# Side-chain swaps in a minibinder for an SCP2 domain

The target is an SCP2 domain-containing protein from Actinomycetota. The site is largely helical, with nonpolar side chains lying among polar and charged ones. The binder has 64 residues and meets it with two helices. All structures and binding outcomes here are computed, and none has been checked by experiment.

Target sequence: MHIDDEAFFVGLADELNAHPEQFKVLGDADMVAALVMRKTDGDFAVRIAFEGLRVEAVAEIPAADAALADYYLDGPFTAWQAMFDDILANGSASGRLTINSLALLGTDIRLRGDDPMGVDKFSRFNQTLQEYLDGAARTAVAAS

Starting binder: PRRRRRRRRAEEDRDELMLRVARRTIRYLEAALANGGASDSVRRQLRYLKYELRIIEARKAARQ

Computed backbone of the complex, before any changes:
């Protein structure tokens, strides 16, 4: 599983969009989030746009453009890989390896954004983002 | 000394941001459960967030 690849995140979007009812309790989302994976051989960044119960757009972007999103989550590739490894092992991210836990403690993945109103969208929609990322457990099974 | 005060203020501002984010996230997830959303993952996340909020609060208090 290559998580530093636009196609991986497009696959997560296809999985979420195929099962929108599972997010009904979380309500409609309205956010543009960016994920930044820092690597020694070149950073990977992806922008993901949520509207309603769907992901409307996924695009790899330059890491410098992550600041144009409502918020971005910025951390080393190994932290991102650890979260996705946990998703594969358990079907969903567990406690301390959720994006909330990683971002709030500031030890692995950092929540960033220049506009407090944009950053507040993380507070509102981070569980929707986590459910999107958890889709990796299902897309990995389909690819095997 | 002015540069050192700005560094400490920036660290305090970041802690305040993280506390705001954690508290708001907790409120949003509690509202989701109250509206009839039964989800073990949301309940687990609430438990971990409340524990982590206490860690952040203790860390901030230790700096005062």
């Amino acid at each position: 599983m290559h998580i530093d690849d636009e196609a991986f995140f497009v696959g997560l979007a296809d999985e979420l969009n195929a099962h929108p009812e599972q997010f009904k309790v979380l309500g409609d989302a309205d956010m543009v989030a960016a994920l930044v994976m820092r690597k020694t051989d070149g950073d990977f960044a992806v922008r993901i746009a949520f509207e309603g119960l769907r992901v409307e757009a996924v695009a790899e972007i330059p890491a410098a453009d992550a600041a144009l999103a409502d918020y971005y989550l910025d951390g080393p590739f190994t932290a991102w890989q650890a979260m996705f490894d946990d998703i594969l092992a358990n079907g969903s991210a567990s406690g301390r390896l959720t994006i909330n836990s990683l971002a709030l403690l500031g030890t692995d993945i950092r929540l960033r954004g220049d506009d407090p109103m944009g950053v507040d969208k993380f507070s509102r929609f981070n569980q929707t983002l986590q459910e999107y990322l958890d889709g990796a457990a299902r897309t990995a099974v389909a690819a095997s | 000394p002015r540069r050192r005060r700005r560094r400490r203020r920036a660290e305090e501002d970041r802690d305040e941001l993280m506390l705001r984010v954690a508290r708001r996230t907790i409120r949003y997830l509690e509202a989701a459960l109250a509206n009839g959303g039964a989800s073990d993952s949301v309940r687990r996340q609430l438990r971990y967030l409340k524990y982590e909020l206490r860690i952040i609060e203790a860390r901030k208090a230790a700096r005062q």

Each step makes one or more swaps in the binder and is compared with the current lead, which at first is the starting design.

## Helix 2 and its target neighbours

Problem 1. Binder S41, in helix 2, grazes target Q127 and E131. What does S41T do?

Solution. It is predicted to diminish binding and is dropped. No reliable bound arrangement emerges. Threonine branches close to the backbone, which may sit awkwardly in this helix.

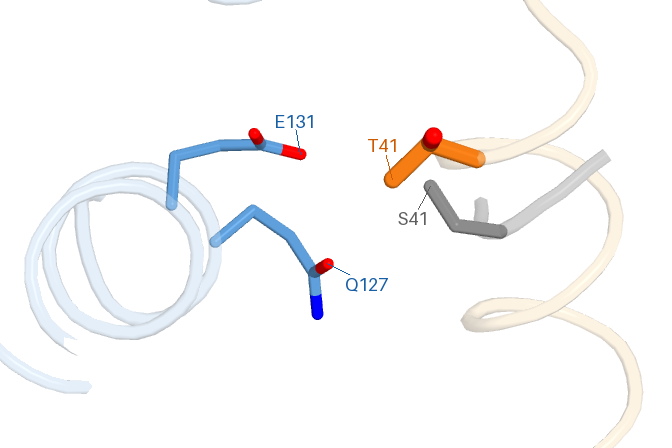
S41T near target Q127 and E131, with the old side chain gray, the new one orange and target residues blue. Throughout, dashed lines are the polar contacts of just the one model drawn; the discussion ignores those that don't recur across predictions.

Problem 2. Binder M18 rests on target L104 and L111, Q45 hydrogen-bonds to target T98, and E52 hydrogen-bonds to target S101 while lying against L105. How do M18K, Q45N and E52I fare together?

Solution. The result is a far better predicted binder and becomes the current lead. K18 keeps L104 and bonds to the target's G106 backbone, N45 bonds to target Q127, and I52 lies against target S101 and L105. Removing a charge from beside a leucine plausibly helps, though no swap can be credited alone.

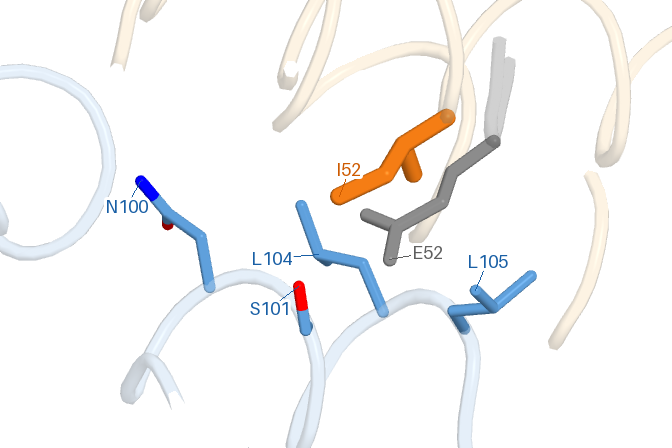
E52I with target N100, S101, L104 and L105.

## Helix 1 and the patch around target L104

Problem 3. Binder A22 just reaches target L104. What follows from A22L?

Solution. It is predicted to bind much worse and is discarded. L22 does contact L104, and binder L49 gains target N100, but binder I56 loses L104. The extra bulk probably disturbs how the helices sit together.

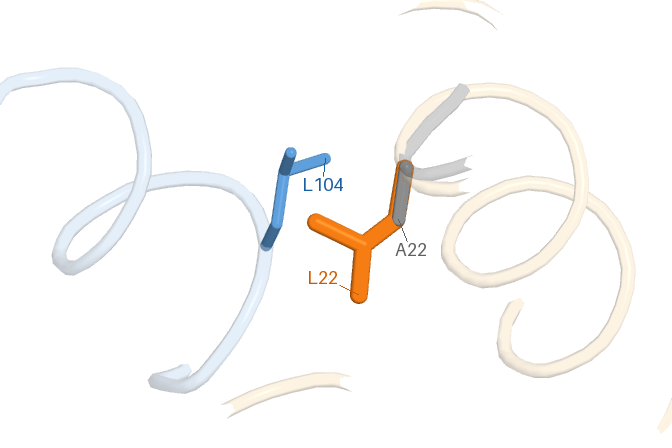
A22L beside target L104.

Problem 4. Binder V21 nestles against target L104 and F122. Binder L17 brushes target L111 and V119, and binder L49 brushes target N100 and L104. What about L17E, V21F and L49F?

Solution. The predicted effect is strongly negative, so the current lead stays. The model finds no dependable placement. Two rings may crowd the patch, or glutamate may suit its nonpolar neighbours poorly.

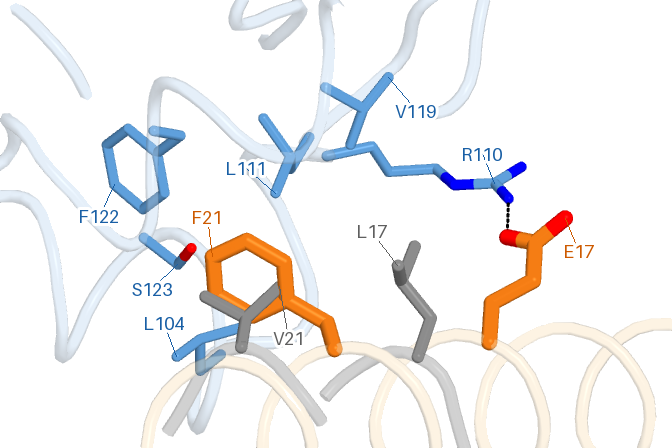
V21F and L17E with target L104, R110, L111, V119, F122 and S123.

Problem 5. Binder A22 still lies at the edge of target L104. How does A22D compare?

Solution. It is expected to hurt greatly and is rejected. The binder has no convincing pose. Taken with A22L, this suggests a tight spot that tolerates neither bulk nor charge.

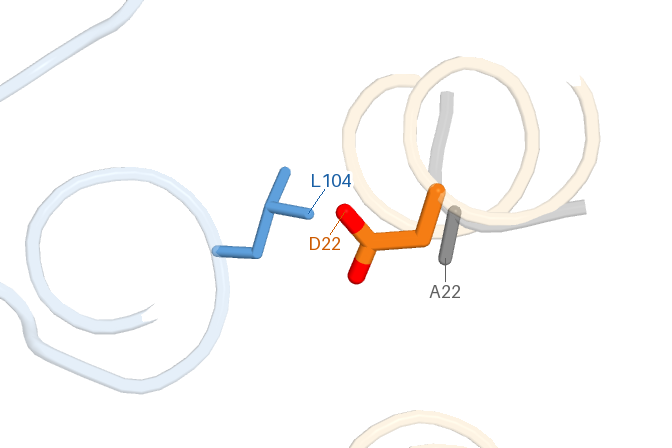
A22D near target L104, with the variant laid onto the earlier design's pose.

## Target L26 and the stretch from D120 to E131

Problem 6. Binder G36 has no steady partner, and binder S41 now hydrogen-bonds to target E131. What do G36R and S41L bring?

Solution. The pair is predicted to boost binding and joins the current lead. R36 bonds to the target's L26 backbone, while L41 only skims E131. Elsewhere, binder Y28 settles against target D120 and binder I56 loosens from target L104. The added reach may help, as may two residues that favor helices, but their shares are unknown.

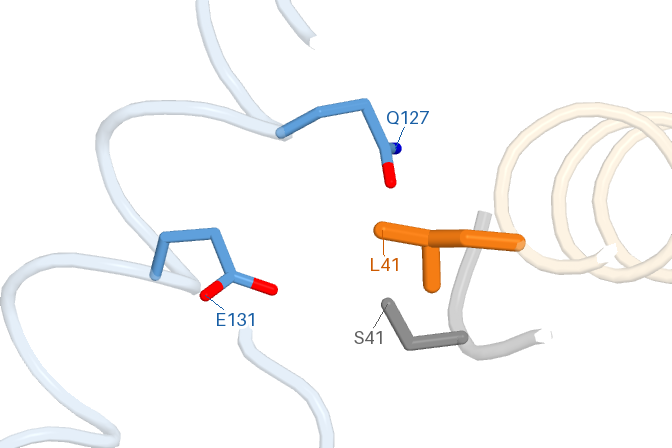
S41L near target Q127 and E131.

Problem 7. Binder Y28 hydrogen-bonds to target D120 and lies across S123 and R124, while binder L41 skims target E131. What happens with Y28F and L41F?

Solution. This is a much poorer predicted binder and is set aside. F28 retains S123 and R124 but has no hydroxyl for D120, and F41 meets target L26. The lost bond is a likely cost, though F41 could contribute.

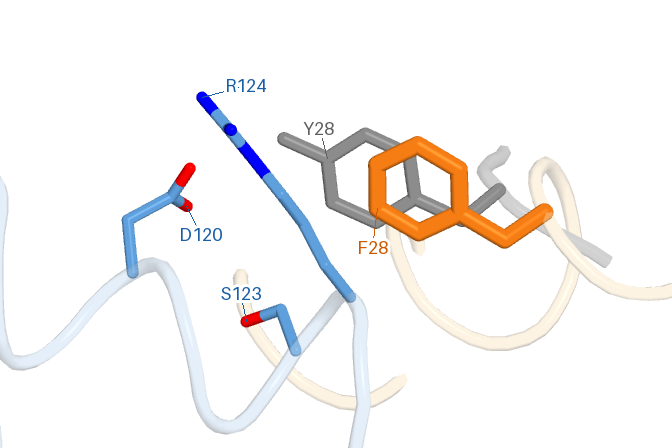
Y28F with target D120, S123 and R124.

Problem 8. Binder V21 sits among target L104, L111 and F122, and binder T25 hydrogen-bonds to target N126 and the S123 backbone. What is the effect of V21L with T25N?

Solution. The swaps are predicted to diminish binding sharply, and neither is kept. No trustworthy complex forms in the model. Both preserve the general chemistry but alter shape, which hints at a close fit at one or both positions.

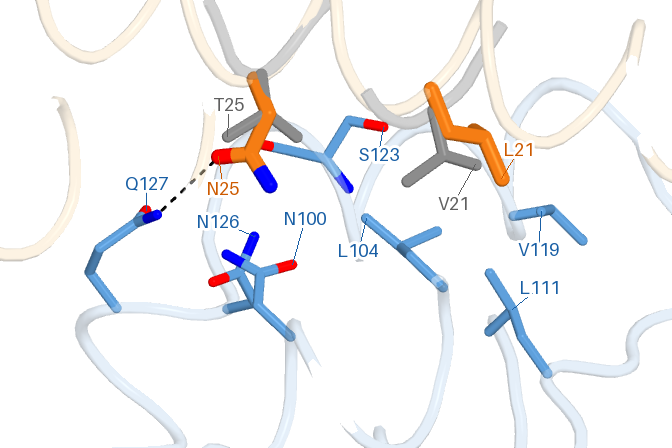
V21L and T25N with target N100, L104, L111, V119, S123, N126 and Q127.

Problem 9. Binder R24 makes a salt bridge with target D120, the hydrogen-bond partner of binder Y28. How do R24K and Y28R perform?

Solution. They are expected to hurt badly and are dropped. K24 preserves the salt bridge, but R28 loses D120 and brings its positive charge close to target R124. That loss and the repulsion seem the likelier causes.

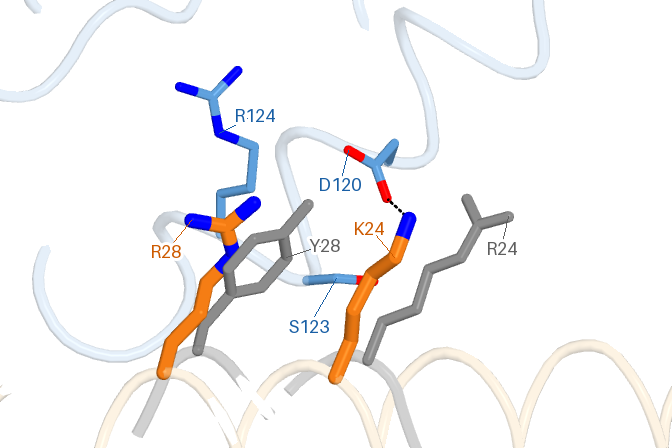
Y28R and R24K with target D120, S123 and R124.

## Target L104, L105 and R110

Problem 10. Binder K18 leans on target L104, and binder I55 on target L105. What comes of K18L and I55E?

Solution. The variant is predicted to bind worse, leaving the current lead in place. Each new residue touches the same leucine as before, so the contacts do not explain the decline.

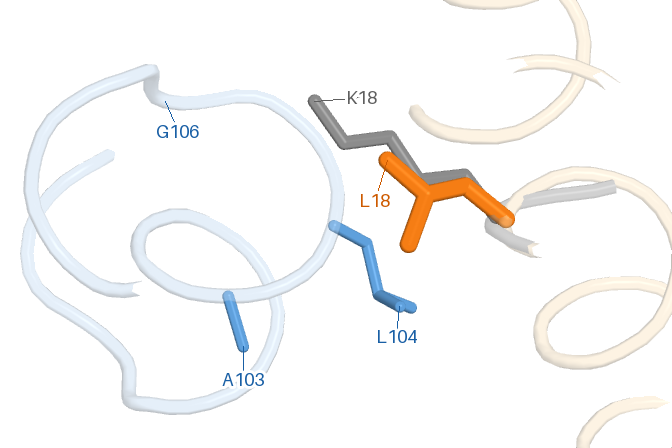
K18L with target A103, L104 and G106.

Problem 11. Binder I56 makes only glancing contact with target L104 and L105. What does I56Y do?

Solution. Its predicted effect is heavily negative, and it is not adopted. The binder's placement becomes uncertain. As at position 22, a light contact may leave little spare room.

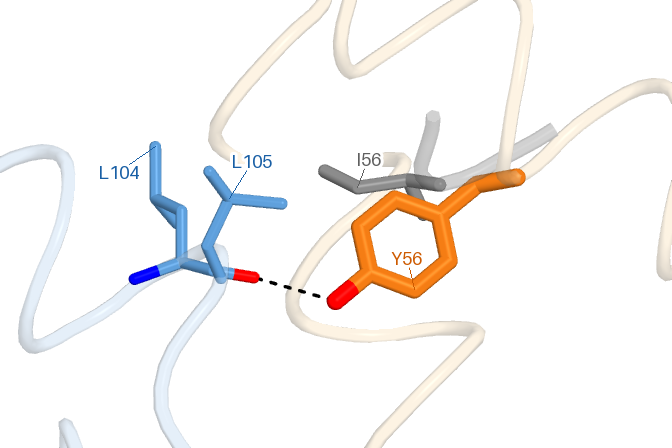
I56Y beside target L104 and L105.

Problem 12. Binder R14 lies against target R110, which is also positive. How does R14Q fare?

Solution. Predicted binding is about the same, and R14 stays. Q14 merely grazes target R110 and L111. Relief from repulsion may offset lost packing, or this position may matter little.

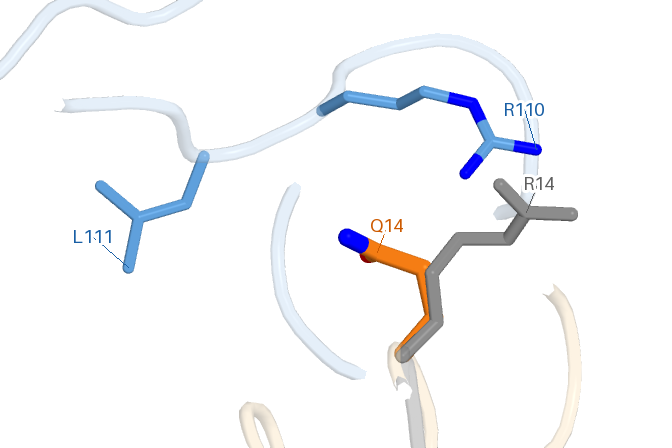
R14Q near target R110 and L111.

## Polar contacts from target T98 to Q127

Problem 13. Binder N45 touches target Q127 and hydrogen-bonds to it. What follows from N45D?

Solution. It is a poorer predicted binder and is discarded. D45 keeps both interactions, so they offer no explanation. The new negative charge may be unwelcome, perhaps because target E131 lies a helical turn from Q127.

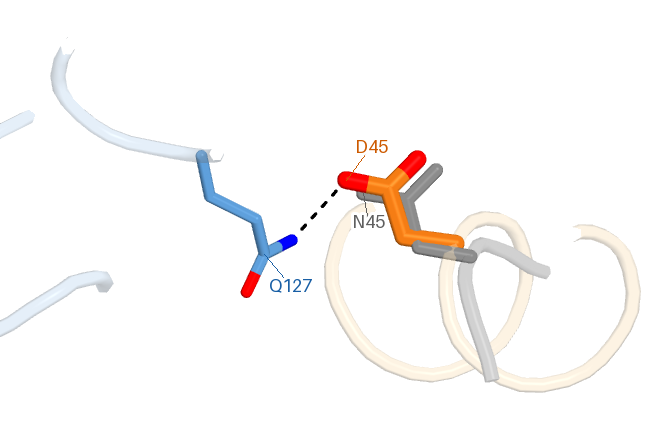
N45D beside target Q127.

Problem 14. Binder Y28 spans target D120, S123 and R124. Binder S39, in the loop, brushes target V25, and binder L41 brushes target E131. What about Y28L, S39P and L41M?

Solution. The combination is predicted to bind far worse and is rejected. L28 holds only R124, P39 rests on V25, and M41 has no steady partner. The tyrosine's lost contacts are a plausible cause, though the other swaps may share the blame.

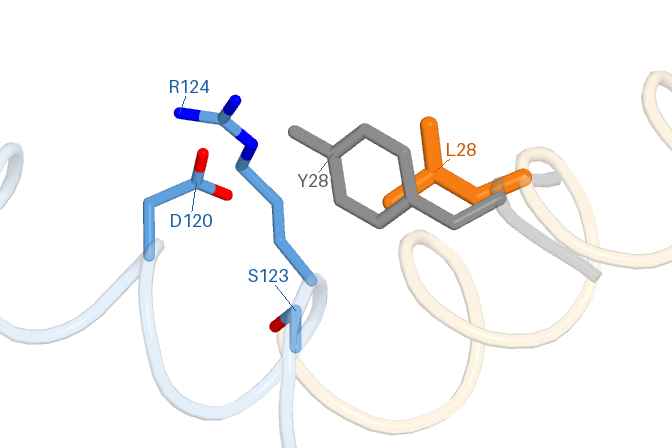
Y28L with target D120, S123 and R124.

Problem 15. With binder Y28 still bonded to target D120 and covering S123 and R124, what does Y28N do alone?

Solution. It is predicted to diminish binding greatly, so tyrosine remains. N28 bonds to the target's S123 backbone but gives up the D120 bond and the ring's packing. This single swap suggests that polarity cannot replace tyrosine's reach and broad surface.

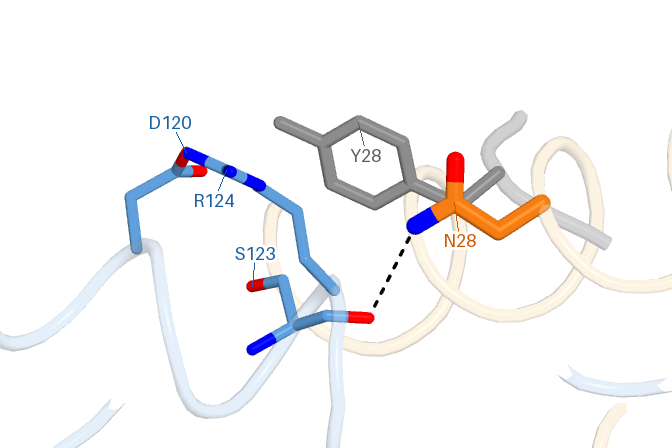
Y28N with target D120, S123 and R124.

Problem 16. Binder Y48 rests on target G95 and hydrogen-bonds to its backbone and to target S101. What is the effect of Y48E?

Solution. It is expected to help and enters the current lead. E48 lies against target T98 and hydrogen-bonds to T98 and N100. Its carboxylate can accept bonds from hydroxyl and amide groups, which probably suits this polar spot better than a ring does.

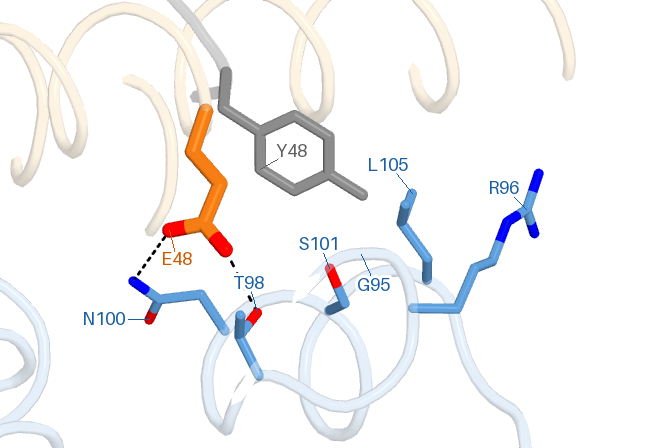
Y48E with target G95, R96, T98, N100, S101 and L105.

Problem 17. Binder V21 contacts target L104, L111 and F122, binder Y28 contacts target D120, S123 and R124, and binder L49 contacts target N100. How do V21M, Y28R and L49Q fare?

Solution. The predicted effect is severely negative, and none is retained. No credible pose is found. This agrees with the earlier variants at positions 21 and 28, without singling out a culprit.

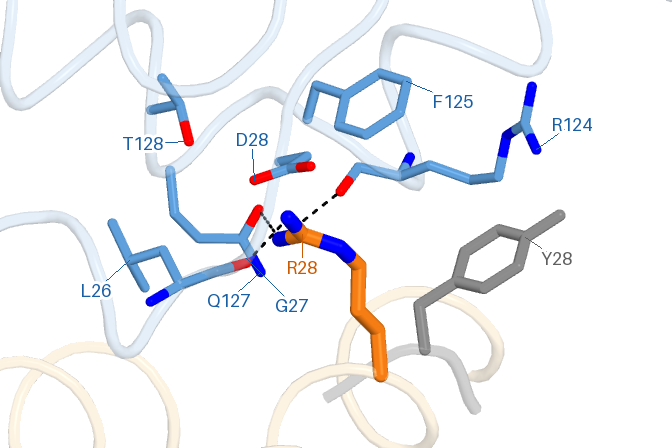
Y28R with target L26, G27, D28, R124, F125, Q127 and T128.

## The flanks near target L111 and L26

Problem 18. Binder R7 has no steady partner, binder L17 grazes target L111 and V119, and binder I55 leans on target L105. What do R7E, L17F and I55E bring?

Solution. Predicted binding hardly changes, and the current lead stands. E7 stays free, F17 fits against L111 and V119, and E55 keeps L105, while binder T25 loses its bond to target N126. Gains and losses may cancel. Since I55E is tolerated here, K18L may account for the decline in step 10, though the backgrounds differ.

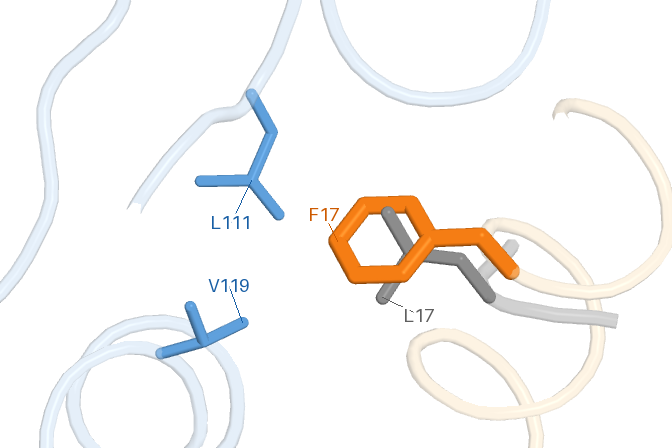
L17F with target L111 and V119.

Problem 19. Binder R5, A32 and D40 all lack steady target contacts. What happens with R5E, A32H and D40T?

Solution. The variant is predicted to bind about equally well and is not carried forward. E5 and T40 remain free. H32 touches target L26 and bonds to the V25 backbone, while binder R36 shifts from the target's L26 backbone to that of K24. New contacts at this rim apparently need not bring a net gain.

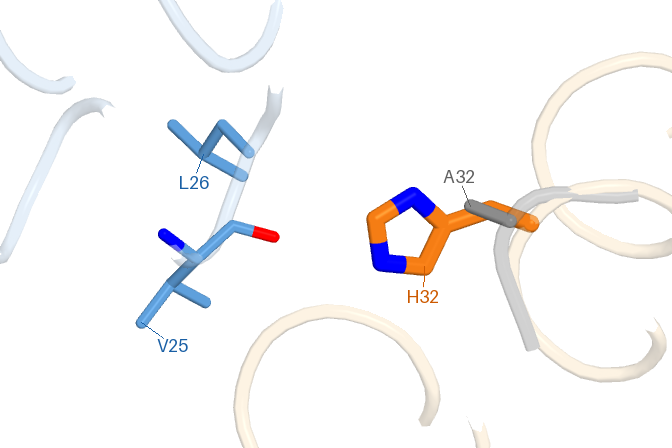
A32H beside target V25 and L26.

## What this target wants

The best design carries M18K, Q45N, E52I, G36R, S41L and Y48E. It is a far better predicted binder than the start, and its interface is modelled with confidence.

Final binder: PRRRRRRRRAEEDRDELKLRVARRTIRYLEAALANRGASDLVRRNLRELKYILRIIEARKAARQ

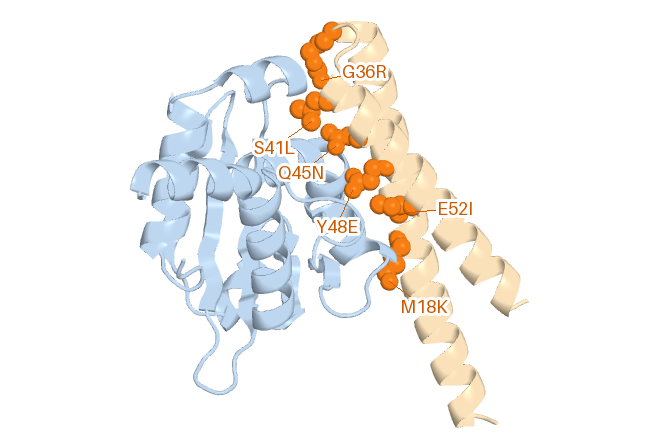
The whole final complex, with the target pale blue, the binder pale orange and side chains that differ from the start as orange spheres.

The predictions favor closely fitted nonpolar side chains over the target's hydrophobic patch. Binder V21 meets target L104, L111 and F122, and binder I52 meets target N100, L104 and L105. Binder position 22 does best as a small alanine and position 56 as isoleucine.

Around that patch, they favor well-placed polar groups. Binder Y28 supplies a ring for target S123 and R124 and a hydroxyl for D120, and every variant replacing it is predicted to bind much worse. Binder R24 pairs with target D120, binder T25 bonds to target S123 and N126, and binder E48 bonds to target T98 and N100. Binder position 45 prefers neutral asparagine to aspartate beside target Q127. Binder K18, R36 and L41 are worth keeping, though they, like I52, arrive only in groups of swaps.

The predictions argue against bulk or charge at binder position 22, a large ring at 56 and threonine at 41. Less directly, they also discourage enlarging binder V21 or putting a positive charge against target R124.